# Side-chain swaps in a nanobody designed against YoeB

The target is the bacterial endoribonuclease YoeB.

Target sequence: MPKKQKLKNLELSSTALKDLAYWQRTDPKKVERINALIEAILENPEVGIGKPERLKYNWEGLWSRRIDHTHRILYMVQGDTLFIAQMRFHY

Starting nanobody, numbered sequentially along the chain: QLQLVESGGGLVQAGGSLRLSCTASGSTDNMGWFRQGPGKEREFVAYILGSNGKKYYADSVKGRFTISRDNAKNTLYLQMNSLKSEDTAVYYCAAFTLVGGARWVWGKGTRVTVSS

Computed backbone of the complex, before any changes:
């Protein structure tokens, strides 16, 4: 269904928390990009900026959006909650 | 506009304790503490989820630090016990908010110095 999903909560894994600290320290403009991606995901997890892609194999159930050429934000939806698994490196 | 103000930093002897506070001026979701020591990268310390109160700690502080939140006062705390010289850092409060768009907001930090 192409309908917009409204997510109400955001959770970060311990890895994602470490990644956020890394970006805040080394490249705050990436934090701005990450904020934009998160807002788009909250609006619609499957459509929007960053080339949303459903992952397969060892990453099944996760989605990816591009932060830049090297780095991805990996996420999944659990009920009404957006779970961020990772926001650094390629999967 | 959401603002975060840290307090409670200071000079303390190794083995001592400090309690940091972070007061938010508006609605927040997830909140946490980060720190940056001299010549080091900023690192994660502790985090608490807005949705269910689940807490996360860096391995280096587990068993010594406790994060907590008083929603009535809109204040985040970090109780730091058994302090070590390695804990010397500027401690930053961070919060995620959905009000006015999804974003992370950071405080200016409070300095903790642990002396031997």
């Amino acid at each position: 269904m192409p309908k917009k999903q409204k997510l109400k909560n955001l959770e970060l894994s311990s890895t994602a928390l470490k990644d956020l600290a890394y970006w805040q320290r080394t490249d705050p403009k990436k934090v701005e990009r990450i904020n934009a991606l998160i807002e788009a995901i909250l609006e619609n997890p499957e459509v929007g900026i960053g080339k949303p892609e459903r992952l397969k194999y060892n990453w099944e159930g996760l989605w990816s959006r591009r932060i830049d050429h090297t780095h991805r934000i990996l996420y999944m939806v659990q009920g009404d909650t957006l779970f961020i698994a990772q926001m650094r490196f390629h999967y | 506009q959401l603002q975060l103000v840290e307090s409670g930093g200071g000079l303390v002897q190794a083995g001592g304790s400090l309690r940091l506070s972070c007061t938010a001026s508006g609605s927040t979701d997830n909140m946490g503490w980060f720190r940056q020591g001299p010549g080091k990268e900023r690192e994660f310390v502790a985090y608490i989820l807005g949705s269910n109160g689940k807490k996360y700690y860096a391995d280096s502080v587990k068993g010594r630090f406790t994060i907590s939140r008083d929603n009535a006062k809109n204040t985040l705390y970090l109780q730091m016990n058994s302090l070590k010289s390695e804990d010397t850092a500027v401690y930053y409060c961070a919060a995620f908010t959905l009000v006015g768009g999804a974003r992370w907001v950071w405080g200016k930090g409070t300095r903790v110095t642990v002396s031997s």

All structures and binding effects described here are computed predictions, and none has been measured.

## 1. p.Trp104Phe

Due to p.Trp104Phe, the predicted interaction is undermined. In the starting binder, Trp104 rests against the target's Leu12 and Leu20. Phenylalanine keeps an aromatic face but is smaller and lacks the indole NH. The mutant cannot be placed reliably on the target, so there are no new contacts to explain the loss, and the starting design remains the current lead.

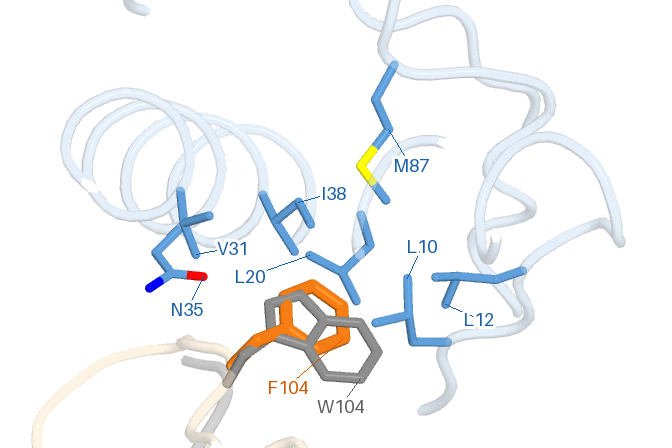
The p.Trp104Phe swap, with the old side chain in gray, the new one in orange and target residues, including Leu12, Leu20 and Ile38, in blue. The close-ups each come from a single predicted structure, whose polar contacts are dashed; the discussion ignores those that don't recur across predictions.

## 2. p.Phe96Trp

Binding after p.Phe96Trp is predicted to be weaker. The binder's Phe96 lies against target Leu10 and Ile38, a nonpolar surface well matched to a phenyl ring. With tryptophan, no dependable binding arrangement emerges. One reasonable inference is that the larger ring system does not fit this space.

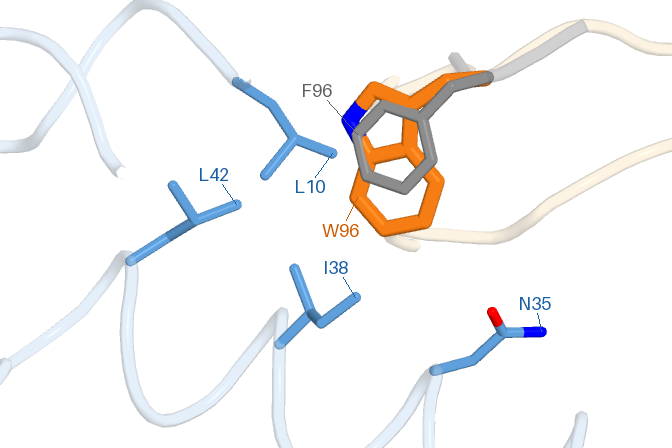
The p.Phe96Trp swap beside target Leu10, Asn35, Ile38 and Leu42.

## 3. p.Leu98Thr

The p.Leu98Thr form of the binder is expected to grip the target less tightly. Binder Leu98 only grazes target Lys8 and Leu42, and the mutant's position on the target is uncertain. Threonine is shorter and branches close to the backbone, so it may lack the reach that this position needs.

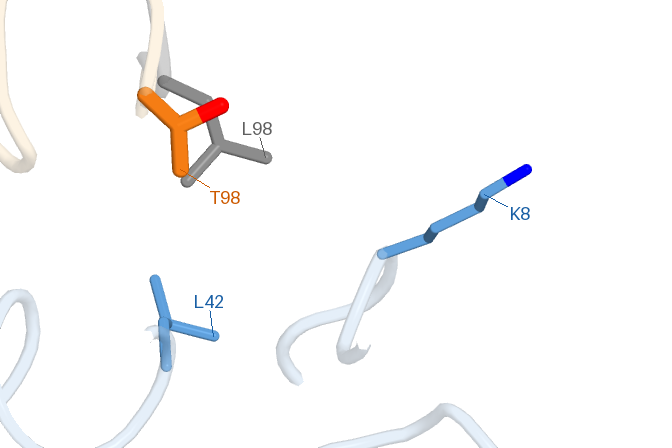
The p.Leu98Thr swap near target Lys8 and Leu42.

## 4. p.Asn30Ala

Due to p.Asn30Ala, the modelled interaction is undermined. The binder's Asn30 forms a hydrogen bond to the backbone of target Leu10, which alanine's methyl group cannot do. Losing that bond is the likely cost, although the mutant yields no trustworthy complex in which to check.

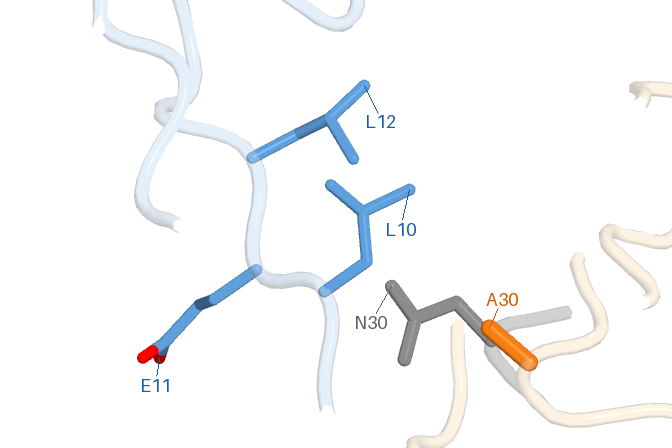
The p.Asn30Ala swap alongside target Leu10, Glu11 and Leu12.

## 5. p.Asn30Leu

Binding after p.Asn30Leu is computed to be weaker. Leucine is close to asparagine in size, but its side chain cannot hydrogen-bond to the backbone of target Leu10, and the binder's placement is again unresolved. Together with the alanine result, this suggests that the polar amide matters more than filling the space. The current lead keeps Asn30.

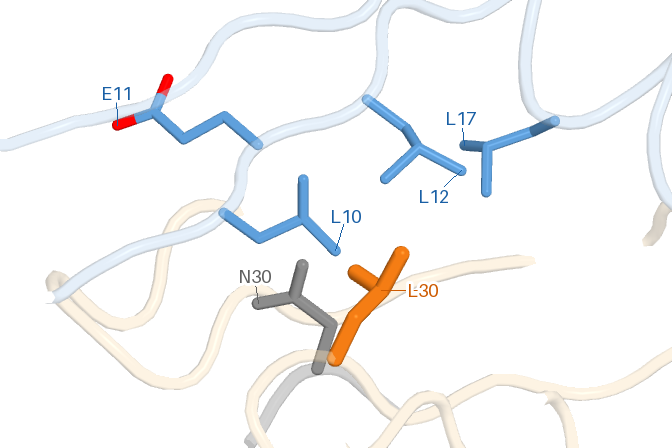
The p.Asn30Leu mutant laid onto the earlier design's pose, with target Leu10, Glu11, Leu12 and Leu17.

## 6. p.Trp104Tyr

The p.Trp104Tyr form is predicted to hold the target less tightly. The swap removes the indole that lies against target Leu12 and Leu20, and the tyrosine's contacts cannot be assigned with confidence. Its hydroxyl may be poorly accommodated among leucines, since burying a polar group without a partner costs energy.

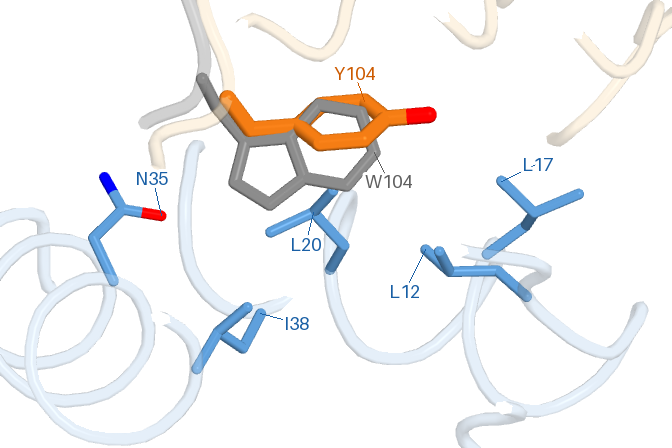
The p.Trp104Tyr swap among target Leu12, Leu17, Leu20, Asn35 and Ile38.

## 7. p.Leu49Phe

Due to p.Leu49Phe, the predicted interaction is greatly reinforced. Binder Leu49 touches target Glu11, whereas phenylalanine reaches both Glu11 and Leu12 on the same strand. Elsewhere, binder Arg42 gains contact with target Ala21, and the backbone of binder Ala102 gains a hydrogen bond to target Glu39.

The broad, flat ring probably covers the strand better and may help the whole binder settle against the target. This mutant becomes the current lead.

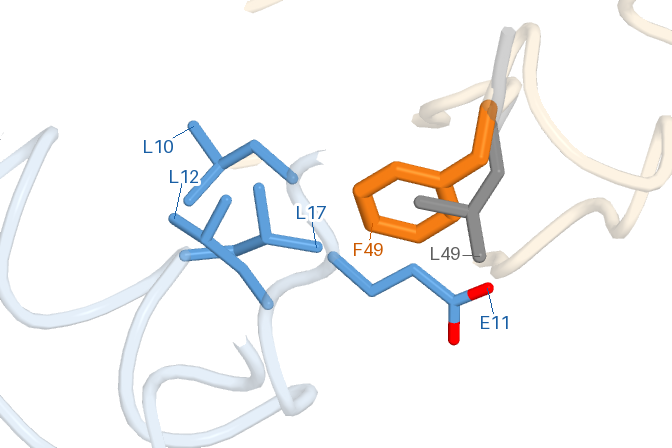
The p.Leu49Phe swap with target Leu10, Glu11, Leu12 and Leu17.

## 8. p.Trp104Asp

Binding after p.Trp104Asp is predicted to be much weaker. In the current lead, Trp104 sits among target Leu10, Leu12, Leu20 and Val31, while its backbone hydrogen-bonds to target Asn35. The mutant has no reliable docked arrangement. Aspartate is short and charged, so it would probably leave this hydrophobic pocket underfilled while paying heavily to shed its water.

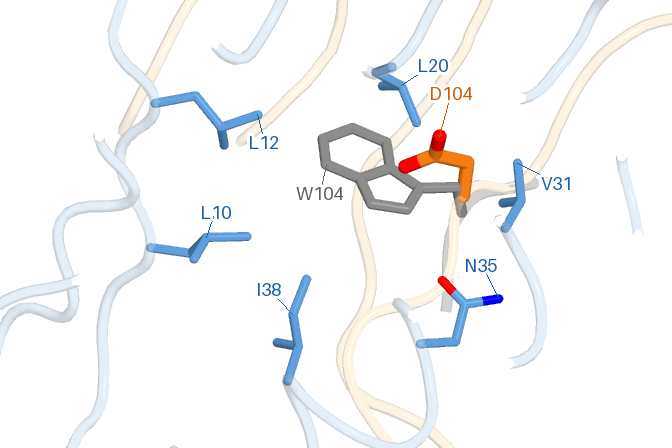
The p.Trp104Asp mutant superimposed on the earlier design's pose, with target residues including Leu10, Leu12, Leu20 and Val31.

## 9. p.Arg103His

The p.Arg103His form is expected to grip the target less tightly. Both the old and new side chains lie against target Asn35. Further away, binder Lys54 gains a salt bridge with target Glu11, while binder Gln36 loses contact with target Arg25. These mixed changes do not clearly explain the result, but they show that a new salt bridge need not mean a better design.

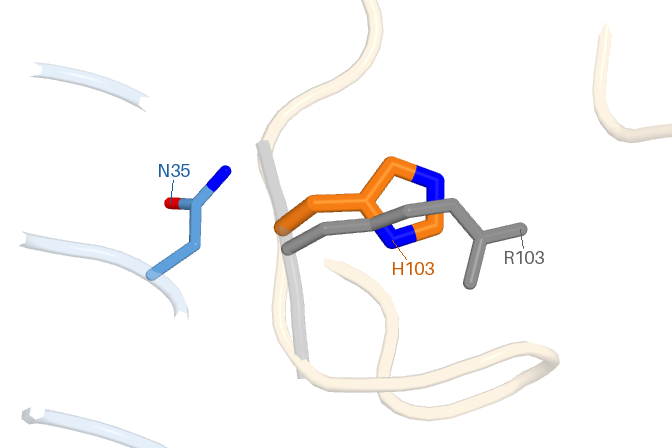
The p.Arg103His swap next to target Asn35.

## 10. p.Ala102Tyr

Due to p.Ala102Tyr, the computed interaction is undermined. Binder Ala102 sits against target Glu39 and hydrogen-bonds to it through the binder's backbone. Tyrosine still touches Glu39, reaches target Leu42 and bonds to target Lys6, but the backbone bond disappears. The bulky ring may prevent the close approach that alanine allows, outweighing the added contacts.

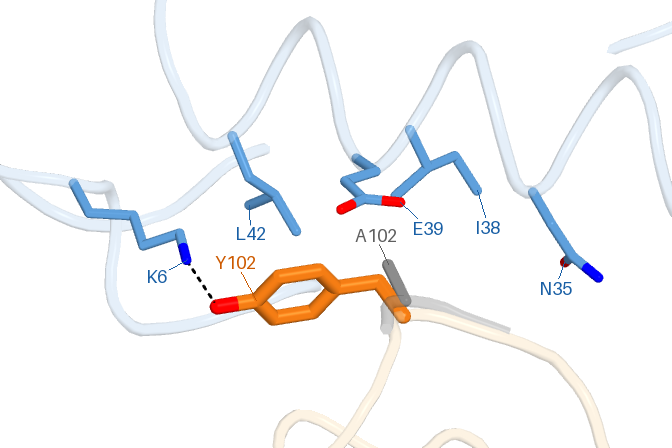
The p.Ala102Tyr swap with target residues including Lys6, Glu39 and Leu42.

## 11. p.Trp104Met

Modelled binding after p.Trp104Met is much weaker. The swap gives up tryptophan's packing with target Leu10, Leu12, Leu20 and Val31, and no credible complex shows what replaces it. Methionine is nonpolar but flexible, which suggests that hydrophobicity alone is insufficient and that the pocket prefers a rigid ring.

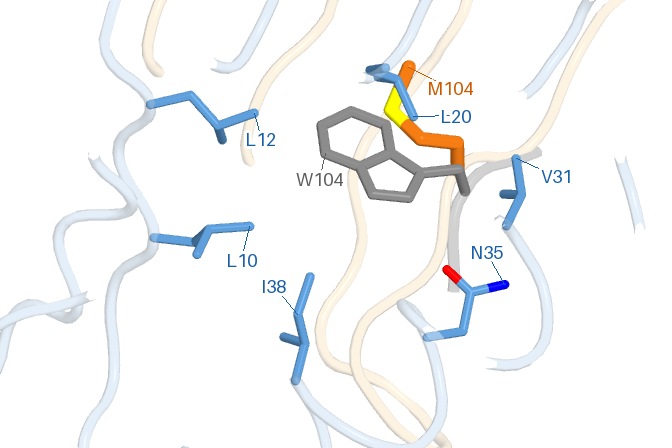
The p.Trp104Met mutant laid onto the earlier design's pose, with target residues including Leu10, Leu12, Leu20 and Val31.

## 12. p.Asn52His

The p.Asn52His form is predicted to grip the target less tightly. Binder Asn52 hydrogen-bonds to target Glu11, whereas histidine makes no lasting contact with the target. Histidine can also donate a hydrogen bond, but its ring presumably puts the donor at an unsuitable distance or angle. Asn52 stays.

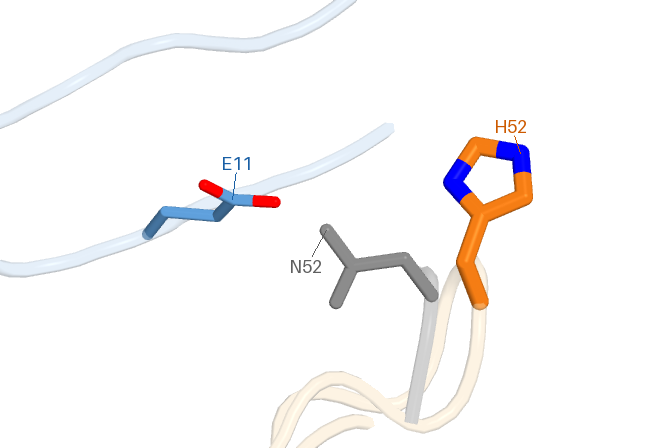
The p.Asn52His swap beside target Glu11.

## 13. p.Trp104Phe

Due to p.Trp104Phe, now made in the lead carrying Phe49, the predicted interaction is greatly reinforced. Phenylalanine retains the contacts with target Leu12 and Leu20, and its backbone still bonds to target Asn35. It gives up target Leu10 and Val31 and meets Ile38, perhaps sitting more comfortably between strand and helices. This mutant becomes the current lead.

The same swap is unfavorable in mutant 1, where the only difference is leucine at binder position 49. Both Phe49 and Phe104 touch target Leu12, so the first ring may influence how the second fits. A swap's effect can depend on the rest of the binder.

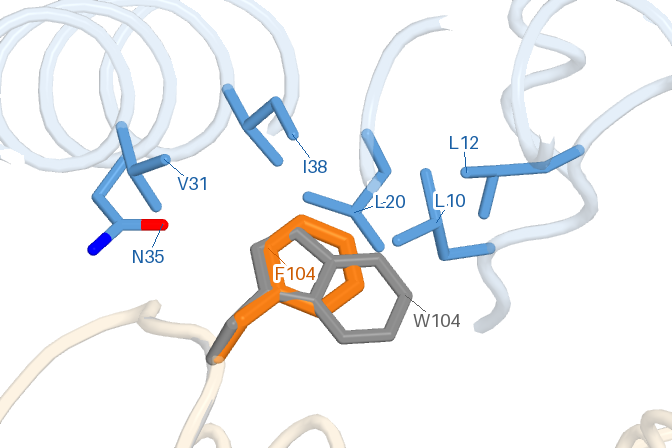
The p.Trp104Phe swap among target Leu10, Leu12, Leu20, Val31, Asn35 and Ile38.

## 14. p.Arg103Thr

Binding after p.Arg103Thr is computed to be much weaker. Binder Arg103 rests against target Asn35, which threonine hardly reaches. Arginine shows no salt bridge here, so its value may lie in a long, flexible chain that can follow the helix surface. That would also fit histidine's poorer showing, although a role for charge is not excluded.

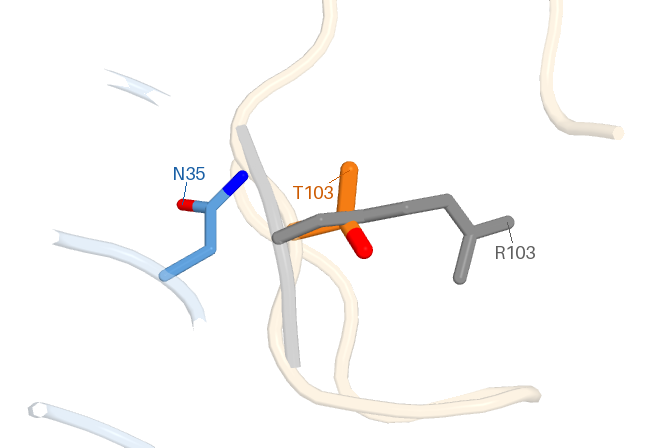
The p.Arg103Thr swap next to target Asn35.

## 15. p.Leu98Gln

The p.Leu98Gln form is predicted to grip the target more tightly. In the current lead, Leu98 merely brushes target Leu42. Glutamine instead hydrogen-bonds to the backbone of Lys8, in a target loop. Its length and amide tip appear to turn a marginal nonpolar contact into a specific polar one. The swap is carried forward alongside binder Phe49 and Phe104.

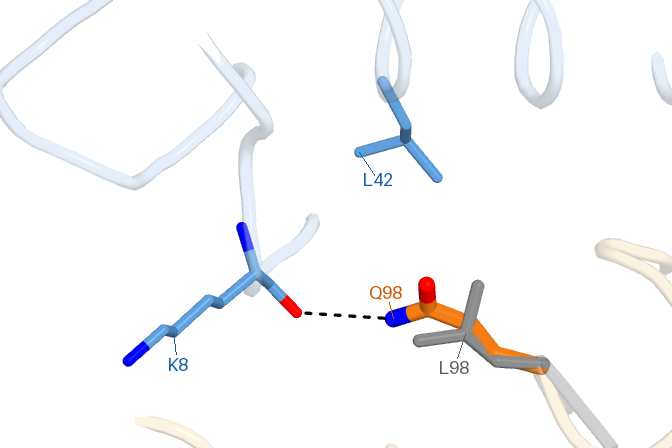
The p.Leu98Gln swap near target Lys8 and Leu42.

## 16. p.Phe49Leu

Due to p.Phe49Leu, the modelled interaction is severely undermined. The restored leucine touches target Glu11 but no longer Leu12. Binder Asn52 also loses its hydrogen bond to Glu11, while binder Arg42 and Tyr56 lose contact with target Arg25 and Ser13, respectively. A new contact between binder Phe104 and target Leu10 evidently does not compensate. The reversal supports the idea that Phe49 helps seat the wider interface, and the current lead keeps it.

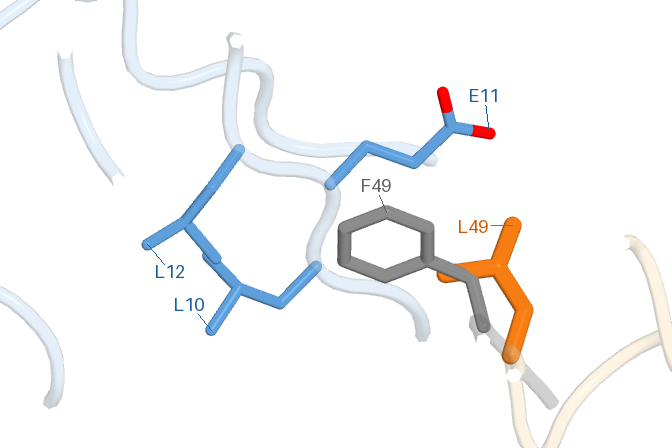
The p.Phe49Leu swap alongside target Leu10, Glu11 and Leu12.

## 17. p.Phe104Leu

Binding after p.Phe104Leu is expected to be much weaker. Binder Phe104 nestles against target Leu12, Leu20 and Ile38, whereas the leucine mutant cannot be positioned with any certainty. As with methionine, a nonpolar side chain without a ring seems unable to supply the shape this pocket favors.

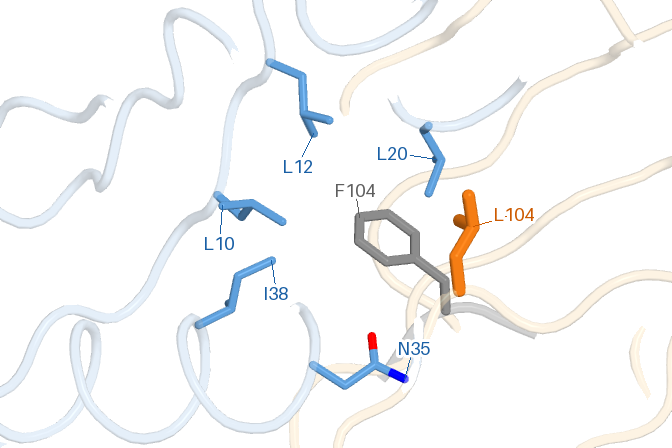
The p.Phe104Leu mutant superimposed on the earlier design's pose, with target residues including Leu12, Leu20 and Ile38.

## 18. p.Gln98Val

The p.Gln98Val form is predicted to hold the target less tightly. The hydrogen bond from binder Gln98 to the backbone of target Lys8 gives way to a glancing contact with target Leu42. Valine is short like threonine and nonpolar like leucine, so the series suggests that both reach and a polar tip matter here.

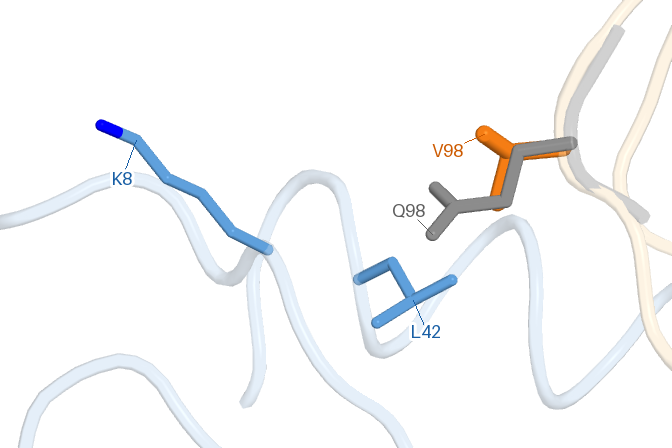
The p.Gln98Val swap near target Lys8 and Leu42.

## 19. p.Ala102Ile

Due to p.Ala102Ile, the computed interaction is severely undermined. In the current lead, Ala102 lies against target Glu39, and with isoleucine no dependable complex emerges. The branched side chain may crowd the target helix, in keeping with the tyrosine result. Alanine is retained.

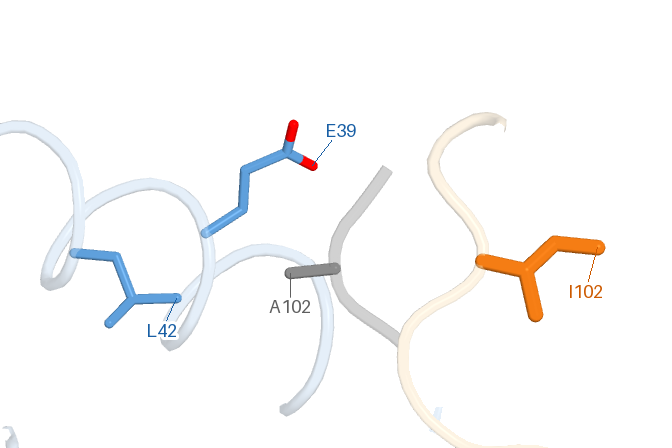
The p.Ala102Ile mutant laid onto the earlier design's pose, with target Glu39 and Leu42.

## The final design

The best design is mutant 15, which carries p.Leu49Phe, p.Leu98Gln and p.Trp104Phe. Its predicted binding is much stronger than that of the starting nanobody, and its interface is modelled with confidence.

Final sequence: QLQLVESGGGLVQAGGSLRLSCTASGSTDNMGWFRQGPGKEREFVAYIFGSNGKKYYADSVKGRFTISRDNAKNTLYLQMNSLKSEDTAVYYCAAFTQVGGARFVWGKGTRVTVSS

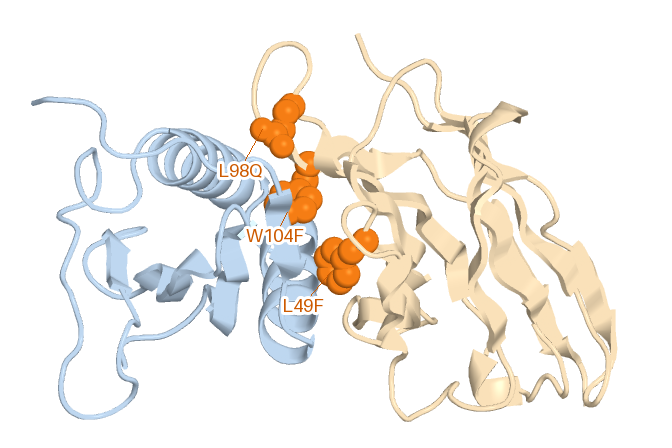
The whole final complex, with the target in pale blue, the binder in pale orange and side chains that differ from the start as orange spheres.

## What YoeB wants from a binder

The predictions favor an aromatic core of well-fitted rings. Binder Phe49 covers target Glu11 and Leu12, binder Phe96 meets target Leu10 and Ile38, and binder Phe104 sits among target Leu12, Leu20 and Ile38. Phenylalanine outperforms tryptophan at 104 with Phe49 present, but not with Leu49. The binder's Phe34, Phe44, Tyr47, Tyr56 and Trp106 cover the target helix bearing Leu17 and Leu20, although no swap tests their importance.

Around this core, the predictions favor amides with the reach to form hydrogen bonds. Binder Asn30 and Gln98 engage the target backbone at Leu10 and Lys8, respectively, and binder Asn52 engages target Glu11. Against the target helix bearing Asn35 and Glu39, the preferred binder residues are a small alanine at 102 and a long arginine at 103.

The binder changes that the predictions disfavor are extra bulk at 96 or 102, shorter side chains at 49, 98 or 103, and loss of the amides at 30, 52 or 98. At 104, they argue against aspartate and ringless nonpolar side chains, and also against tyrosine, though that is tested only in the starting design.